Designing a minibinder against a bacterial NifU family protein

The target was a bacterial SUF system NifU family Fe-S cluster assembly protein.

Target sequence: MSRNLNQLYQSTILEHNKNPKNFGILNAPTHIAHGKNPLCGDTYTLYLQLDDTDCIVDASFHGDGCAISKSSASLMMDRIIGLNVQDVLSLCESFLKLVTSDASVDREFLGKLKIFEGVKAYPVRVKCATLIWHAAQTALLRSGETVSTENS

Starting binder sequence: DEVMEELKARALQIIEEYYGDDFDVDFLASVDEDGEVFVEAMDNKNGLNVQITYDKNTGELKIKIRKP

Here is the predicted structure of the unmutated complex.
Amino acid sequence: MSRNLNQLYQSTILEHNKNPKNFGILNAPTHIAHGKNPLCGDTYTLYLQLDDTDCIVDASFHGDGCAISKSSASLMMDRIIGLNVQDVLSLCESFLKLVTSDASVDREFLGKLKIFEGVKAYPVRVKCATLIWHAAQTALLRSGETVSTENS
Amino acid sequence: DEVMEELKARALQIIEEYYGDDFDVDFLASVDEDGEVFVEAMDNKNGLNVQITYDKNTGELKIKIRKP
């Protein structure tokens, strides 16, 4: 196991865990999804507000989870507000590729999200990092449903 | 930081109670400017997560355990 993870990555994870972006309940969201990770007990609800042009104008998440899942969700908030649905779905696909495979990804498009690259060595942590991104796909494609990282 | 190391040891004891010596734990730890010490032990093998916060100013200790 490598202990040479970039200390800057740890600092970013800790910062977003302590002070998560857009943490809370959004009043009257247009899209919602619930996410559960039974492997480590993470549970979140994602709230999205889309406008008439299918752009994300507001987003929040609420729940409880480990530092990896909370920081992943917090960083997602910064990235998806202002994007249209198709761009959000593309970002979800790129993030999932980053943490689940060795496939080439557009690192410039991912930006700060690259800090999660190392979780692919740890299957349990992959579930933590991806939970909120699966919830985003669910909210946009099947609003109101619950997604589980164990396919229950 | 002596407090931080004590909290790591406490988190590890908790994980040992669940899994004996059958775990693979990494830590995240910080001390913020307000004197709060945070430790998270994540068991990469079993998924057990232990978070401990300690407020140096009040002496308040919080332990949260998330289990599969």
């Amino acid at each position: 196991m490598s202990r040479n993870l970039n200390q800057l990555y740890q600092s970013t994870i800790l910062e977003h865990n302590k002070n998560p972006k857009n943490f809370g309940i959004l009043n009257a969201p247009t899209h919602i999804a619930h996410g559960k990770n039974p492997l480590c007990g993470d549970t979140y609800t994602l709230y999205l507000q889309l406008d008439d042009t299918d752009c994300i104008v507001d987003a929040s998440f609420h729940g409880d989870g480990c530092a990896i899942s909370k920081s992943s969700a917090s960083l997602m908030m910064d990235r998806i507000i202002g994007l249209n649905v198709q761009d959000v779905l593309s970002l979800c696909e790129s993030f999932l590729k980053l943490v689940t495979s060795d496939a080439s990804v557009d690192r410039e498009f991912l930006g700060k999200l690259k800090i999660f690259e190392g979780v692919k060595a740890y299957p349990v942590r992959v579930k933590c990092a991806t939970l909120i991104w699966h919830a985003a796909q669910t909210a946009l494609l099947r609003s109101g449903e619950t997604v589980s990282t164990e396919n229950s | 930081d002596e407090v931080m190391e004590e909290l790591k040891a406490r988190a590890l004891q908790i994980i040992e109670e669940y899994y004996g010596d059958d775990f693979d734990v990494d830590f995240l730890a910080s001390v913020d400017e307000d004197g709060e010490v945070f430790v998270e032990a994540m068991d990469n093998k079993n998924g057990l997560n232990v978070q401990i916060t300690y407020d140096k100013n009040t002496g308040e200790l919080k332990i949260k355990i998330r289990k599969p």

The structures and the effect of each replacement were computed predictions, not measurements.

Round 1 tried D26->L + F38->W, and the variant scored below the starting design. Binder D26, on the first strand, had formed a salt bridge with target R125; leucine, lacking a charge, lay against target R3 and Y122 instead. On the second strand, W38 kept the phenylalanine's contact with target L14 and also reached A67. The lost salt bridge may have outweighed both this packing and new backbone hydrogen bonds to target M1. The starting design remained the parent, the best design so far and the basis for the next round.

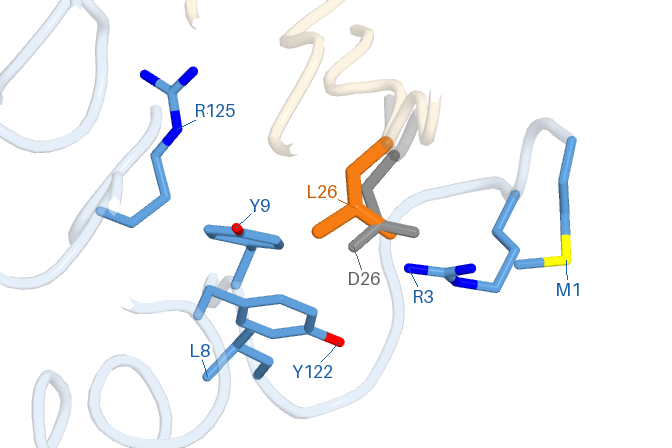
Binder D26->L near target R3, Y122 and R125, with the old side chain in gray, the new one in orange and target residues in blue. The close-ups each come from a single predicted structure, whose polar contacts are dashed; the text goes by what most predictions agree on, which may be fewer bonds.

In round 2, D26->E + A29->E was predicted to be tolerated, scoring about level with the parent. The longer acid at binder position 26 paired with target R3 in place of R125 and touched L5. Along the same strand, A29 had only grazed target L14, whereas E29 made a hydrogen bond to target N4 and a backbone hydrogen bond to Q10. Trading one arginine partner for another may have been an even exchange, but the added bonds brought no clear benefit, and neither replacement was kept.

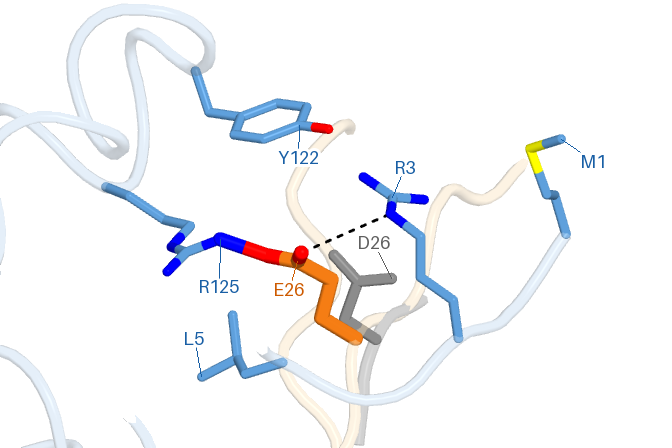
Binder D26->E with target R3, L5 and R125.

Round 3 introduced E40->T + K45->L, and the modelled interface deteriorated sharply. Binder E40, on the second strand, had rested against target C66 and A67 and hydrogen-bonded to the A67 backbone, while loop residue K45 only brushed target V124. The variant could not be placed reliably. Threonine was plausibly too short to reach that backbone, although the two replacements were not tested apart.

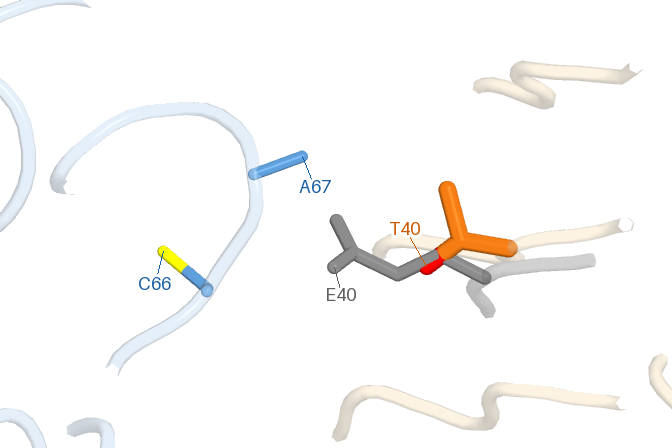
Binder E40->T beside target C66 and A67.

With S30->R + N44->D, round 4 came out ahead in the prediction. On the binder's first strand, S30 had scarcely reached target L14. Arginine lay against it, hydrogen-bonded to the backbone of target S11 and formed a salt bridge with E15, using both its long aliphatic stem and its charged tip. In the binder loop, N44 had touched target Y122 and hydrogen-bonded to R125; D44 instead formed a salt bridge with target R3 and contacted V124. Both replacements supplied a complementary charge, so either could have helped. This variant became the parent.

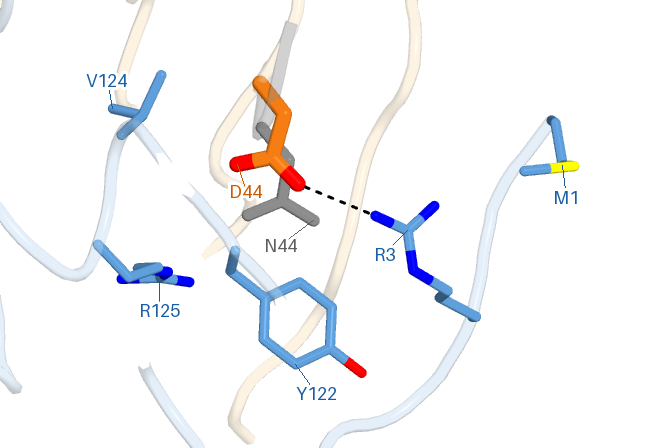
Binder N44->D among target R3, Y122, V124 and R125.

Round 5, F27->Y + D44->R, scored far below the new parent. Binder F27, on the first strand, had contacted target S2 and made backbone hydrogen bonds with R3 and L5; with tyrosine, the L5 bond disappeared. Binder R44 still touched target V124 but put a positive charge beside R3, where there had been a salt bridge. Turning attraction into repulsion was a likely contributor.

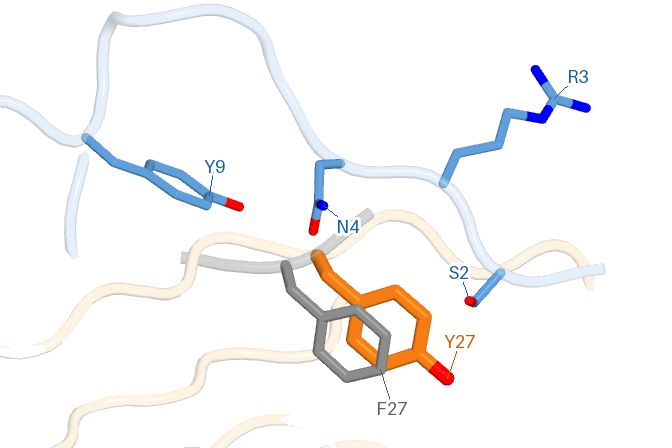
Binder F27->Y with target S2, R3, N4 and Y9.

In round 6, F27->R + D44->N was predicted to be severely damaging. Binder R27 kept the backbone pairing with target R3 and L5 and hydrogen-bonded to S2, but N44 retained only the contact with target V124. Binder D24 also lost its salt bridge to target R3, and V25 its backbone bond to target M1. Because asparagine resembles aspartate without the charge, the result suggested a role for the acid at position 44, though removing the F27 ring may have mattered too.

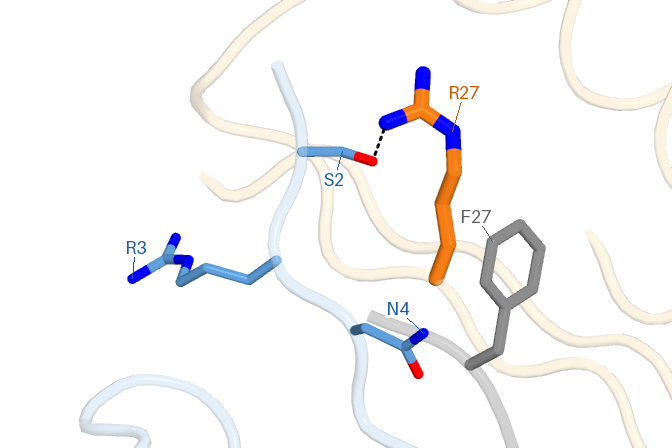
Binder F27->R alongside target S2, R3 and N4.

Round 7 combined D44->M + N49->H and was much less likely to bind, by the model. Methionine leaned on target V124 and R125 but gave up the salt bridge with R3. On the binder's third strand, histidine made fuller contact with target C66 than N49 had. The extra packing apparently could not make up for the missing charge pair and other losses, including the hydrogen bond from binder K8 to target N4.

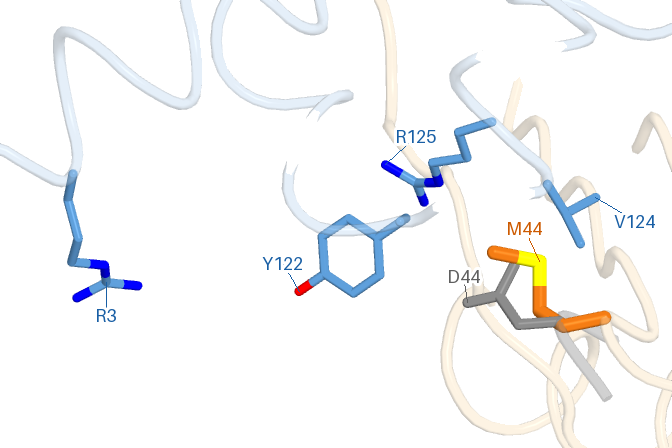
Binder D44->M near target R3, V124 and R125.

R30->S + E36->T, in round 8, came out behind in the prediction. Restoring serine at binder position 30 removed the bonds to target S11 and E15 and left only a glancing contact with L14. On the second strand, E36 had formed a salt bridge with target K18, whereas threonine found no lasting partner. Both replacements withdrew charge pairs from the same target helix, which probably explained the decline.

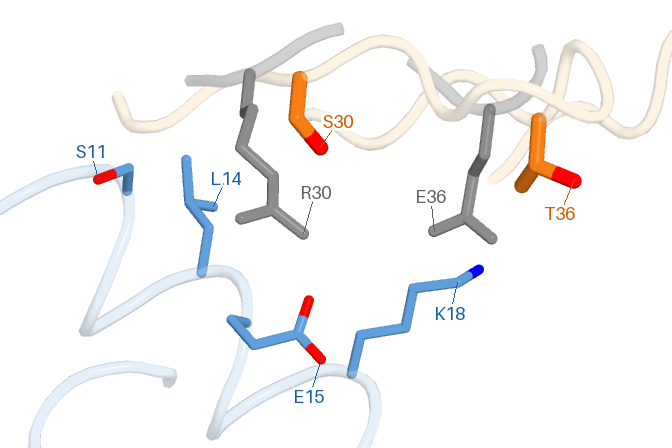
Binder R30->S + E36->T facing target S11, L14, E15 and K18.

Round 9 tested D24->E + F27->K, which scored far below the parent. On the binder's first strand, D24 had paired with the charge of target R3, and F27 had lain against target S2. No dependable model of the new complex emerged. Lysine can make the same backbone bonds as phenylalanine, so the cause may have been the missing ring, a positive charge near target R3, or the altered reach of the acid.

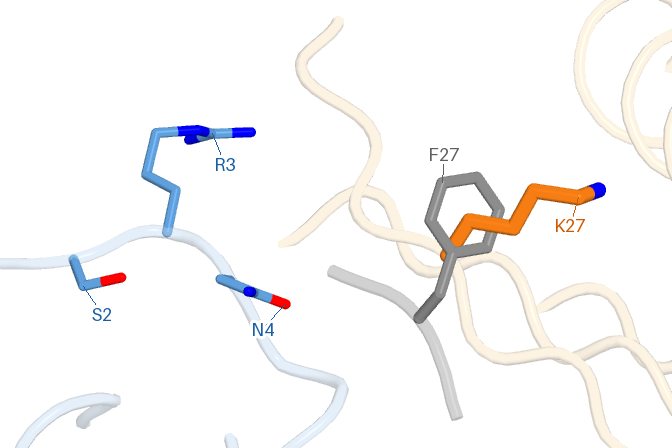
Binder F27->K next to target S2, R3 and N4.

In round 10, with A29->S + F38->H, the modelled interface improved. Binder S29 kept the backbone hydrogen bond to target Q10 that alanine made in the parent, and H38 sat against target L14 as phenylalanine had, so these contacts did not explain the gain. Elsewhere, binder D26, F27 and R30 gained packing against target R125, R3 and S11, respectively, while a few other contacts lapsed. A small adjustment of the whole strand was one possible reading. Both replacements passed into the parent.

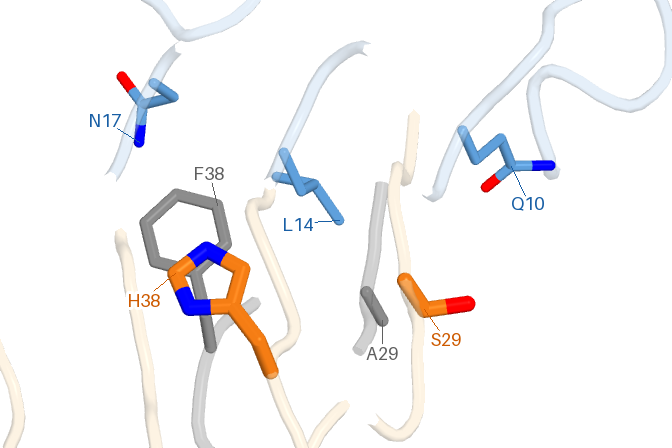
Binder A29->S + F38->H with target Q10, L14 and N17.

The round 11 pair, R30->W + M42->Y, was predicted to be highly damaging. Binder R30 had spanned target S11, L14 and E15, and M42, on the second strand, had nestled among target C66, I68 and R125. The variant's position on the target was uncertain. Tryptophan could not reproduce the arginine's salt bridge, and a rigid tyrosine may have fitted poorly where flexible methionine had been.

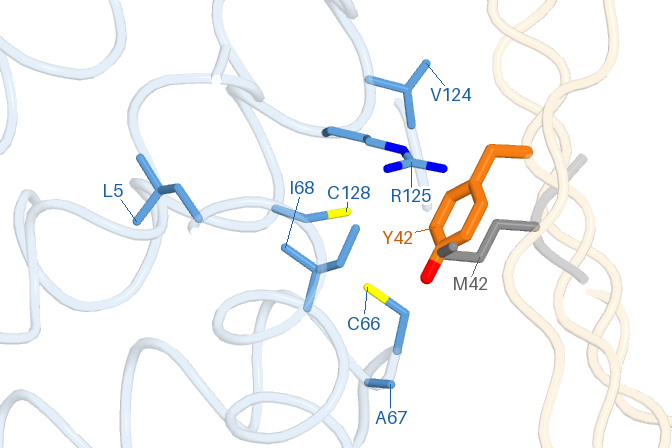
Binder M42->Y amid target C66, I68, V124 and R125.

Round 12 made D26->Y + P68->K and came out far behind in the prediction. Binder D26 had bridged target R3 and R125, and the terminal P68 had touched target C40. The binder now adopted a different pose, with Y26 against target K127, L131 and H134 and hydrogen-bonded to T130, while K68 had no consistent partner. Removing an acid from between two arginines may have helped to dislodge the earlier arrangement.

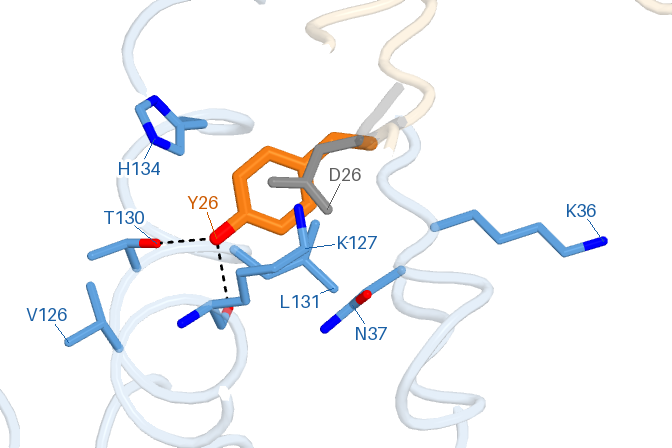
Binder D26->Y in superimposed designs, with target K127, T130, L131 and H134.

After K64->A + R66->L in round 13, the design was far less likely to bind, by the model. Both positions lay on the binder's fourth strand. K64 had formed a salt bridge with target D64, and R66 had formed one with target D42 while hydrogen-bonding to the C40 backbone. The variant gave no trustworthy pose, but its nonpolar side chains could supply none of those bonds, suggesting that this acidic patch needed a positive partner.

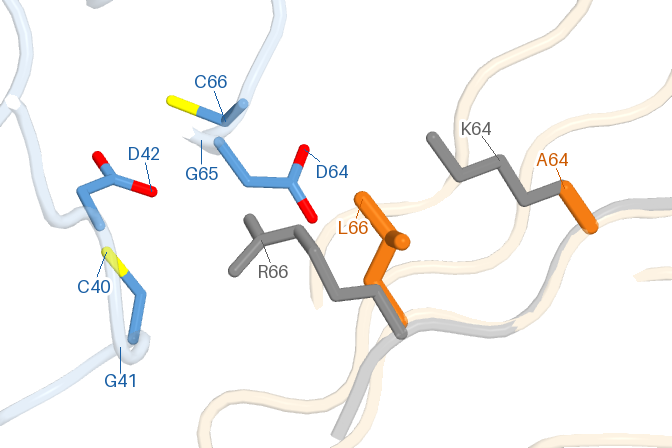
Binder K64->A + R66->L overlaid on the parent's pose, near target C40, D42 and D64.

Round 14 brought N49->Q + Q51->N, which scored above the parent. On the binder's third strand, glutamine's extra methylene group apparently turned a marginal contact at position 49 into packing against target C66. Shortening residue 51 removed only a faint contact with target N17. Binder E40 also regained contact with target C66, and R66 added hydrogen bonds to the backbones of target G41 and D64, although binder K64 lost its salt bridge. The benefit may therefore have been partly indirect. The pair was carried forward in the new parent.

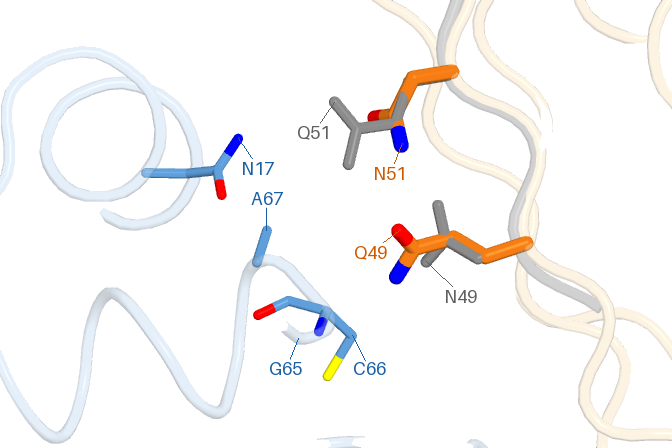
Binder N49->Q + Q51->N near target N17, G65, C66 and A67.

In round 15, D24->F + E36->D made the modelled interface deteriorate greatly. Binder D24 and E36 had formed salt bridges with target R3 and K18, respectively. The new complex was too uncertain for its contacts to be read. Phenylalanine necessarily forfeited the first charge pair, and the shorter aspartate may have strained the second.

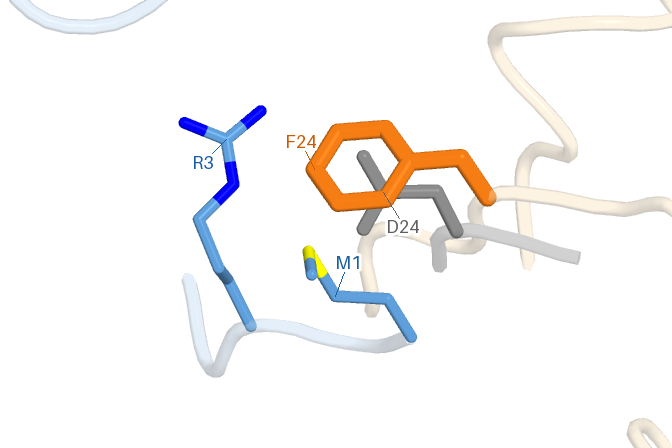
Binder D24->F beside target M1 and R3.

Round 16 changed two neighbors, F27->N + L28->F, and scored far below the parent. Binder F27 had lain along target S2 and R3, while L28 fitted among target L5, Q10, L14 and I68. The model found no convincing placement for the variant. Phenylalanine may have crowded the leucine's largely hydrophobic site, and asparagine, a poor strand former, may have weakened the adjacent backbone pairing.

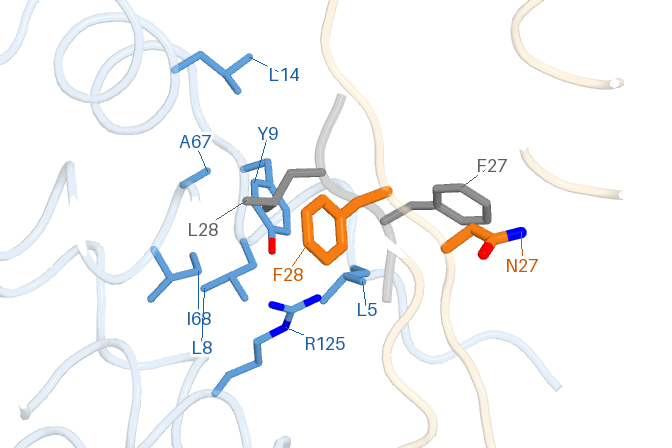
Binder F27->N + L28->F with target L5, L14 and I68.

E36->A + H38->F, in round 17, was predicted to be strongly damaging. Alanine at binder position 36 lost the salt bridge to target K18, although binder D34 picked one up. The restored F38 contacted target L14 as histidine had, but binder F27 and R30 lost the packing gained in round 10, and D26 lost its salt bridge to target R3. This hinted that H38 influenced how the first strand sat, though its effect could not be separated from that of E36.

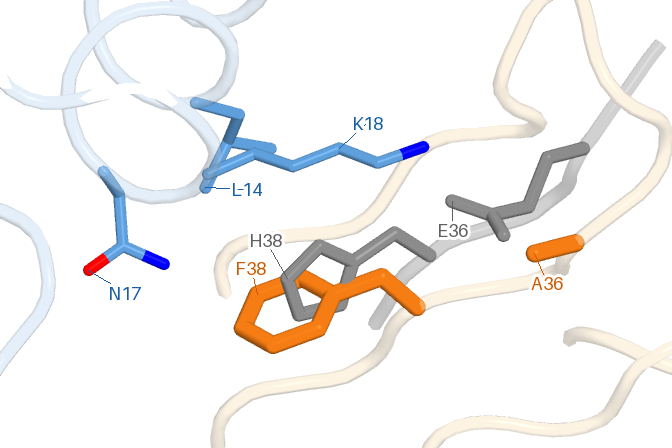
Binder E36->A + H38->F opposite target L14, N17 and K18.

Round 18 examined R30->Q + Q49->D, which came out far behind in the prediction. Binder Q30 still lay against target S11 and L14 but lacked the salt bridge to E15 and the hydrogen bond to the S11 backbone. Binder D49 still touched target C66, yet E40 lost its contact with that cysteine and its bond to the backbone of target A67. With packing largely preserved at the replaced positions, the missing polar bonds seemed the likelier cause.

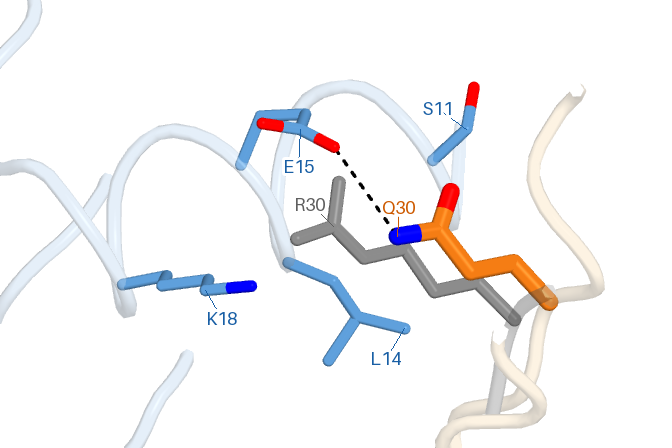
Binder R30->Q with target S11, L14, E15 and K18.

In round 19, V25->L + E40->N left the design much less likely to bind, by the model. Binder V25, on the first strand, had paired with the backbone of target M1 and R3, and E40 had bonded to the backbone of target A67. No reliable complex was obtained. Leucine favors strands less than valine does, and asparagine, like threonine in round 3, may have lacked glutamate's reach.

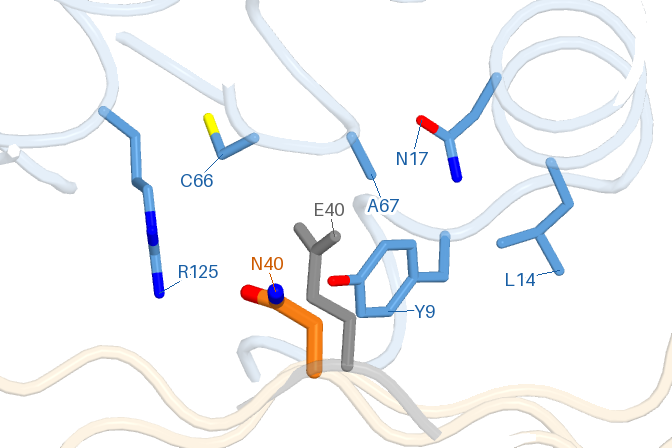
Binder E40->N near target C66, A67 and R125.

The best design was the parent established in round 14. It carried A29->S + S30->R + F38->H + N44->D + N49->Q + Q51->N, scored far above the starting design and had a confidently predicted interface.

Final binder sequence: DEVMEELKARALQIIEEYYGDDFDVDFLSRVDEDGEVHVEAMDDKNGLQVNITYDKNTGELKIKIRKP

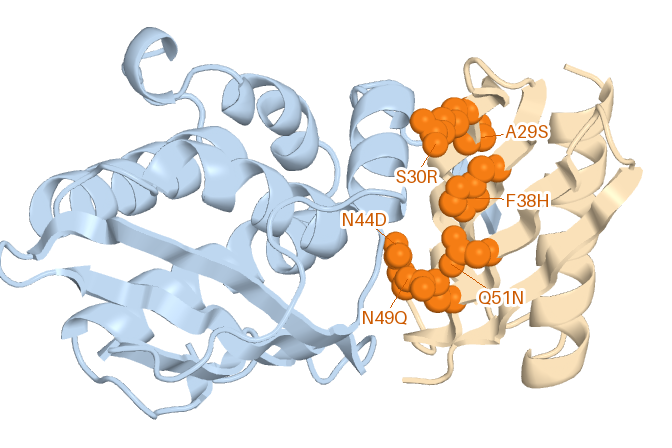
The whole final complex, with the target in pale blue, the binder in pale orange and side chains that differ from the start as orange spheres.

Because replacements came in pairs, the preferences of single positions remained inferences. The predictions favored a binder whose first strand paired with the target's N-terminal backbone through F23, V25 and F27, with L28 and M42 supplying medium-sized hydrophobic side chains. Around these, they favored complementary charges: acids at binder positions 24, 26 and 44 for target R3 and R125, arginine at 30 for target E15, glutamate at 36 for target K18, and arginine at 66 for target D42 and D64. Long polar side chains, binder E40 and Q49, suited the surface around target C66, and binder S29 and H38 were favored together beside the target helix. The changes to avoid, by the model, were removing or reversing those charges, shortening binder residue 40, replacing F27, and putting aromatic rings at positions 28, 30 or 42.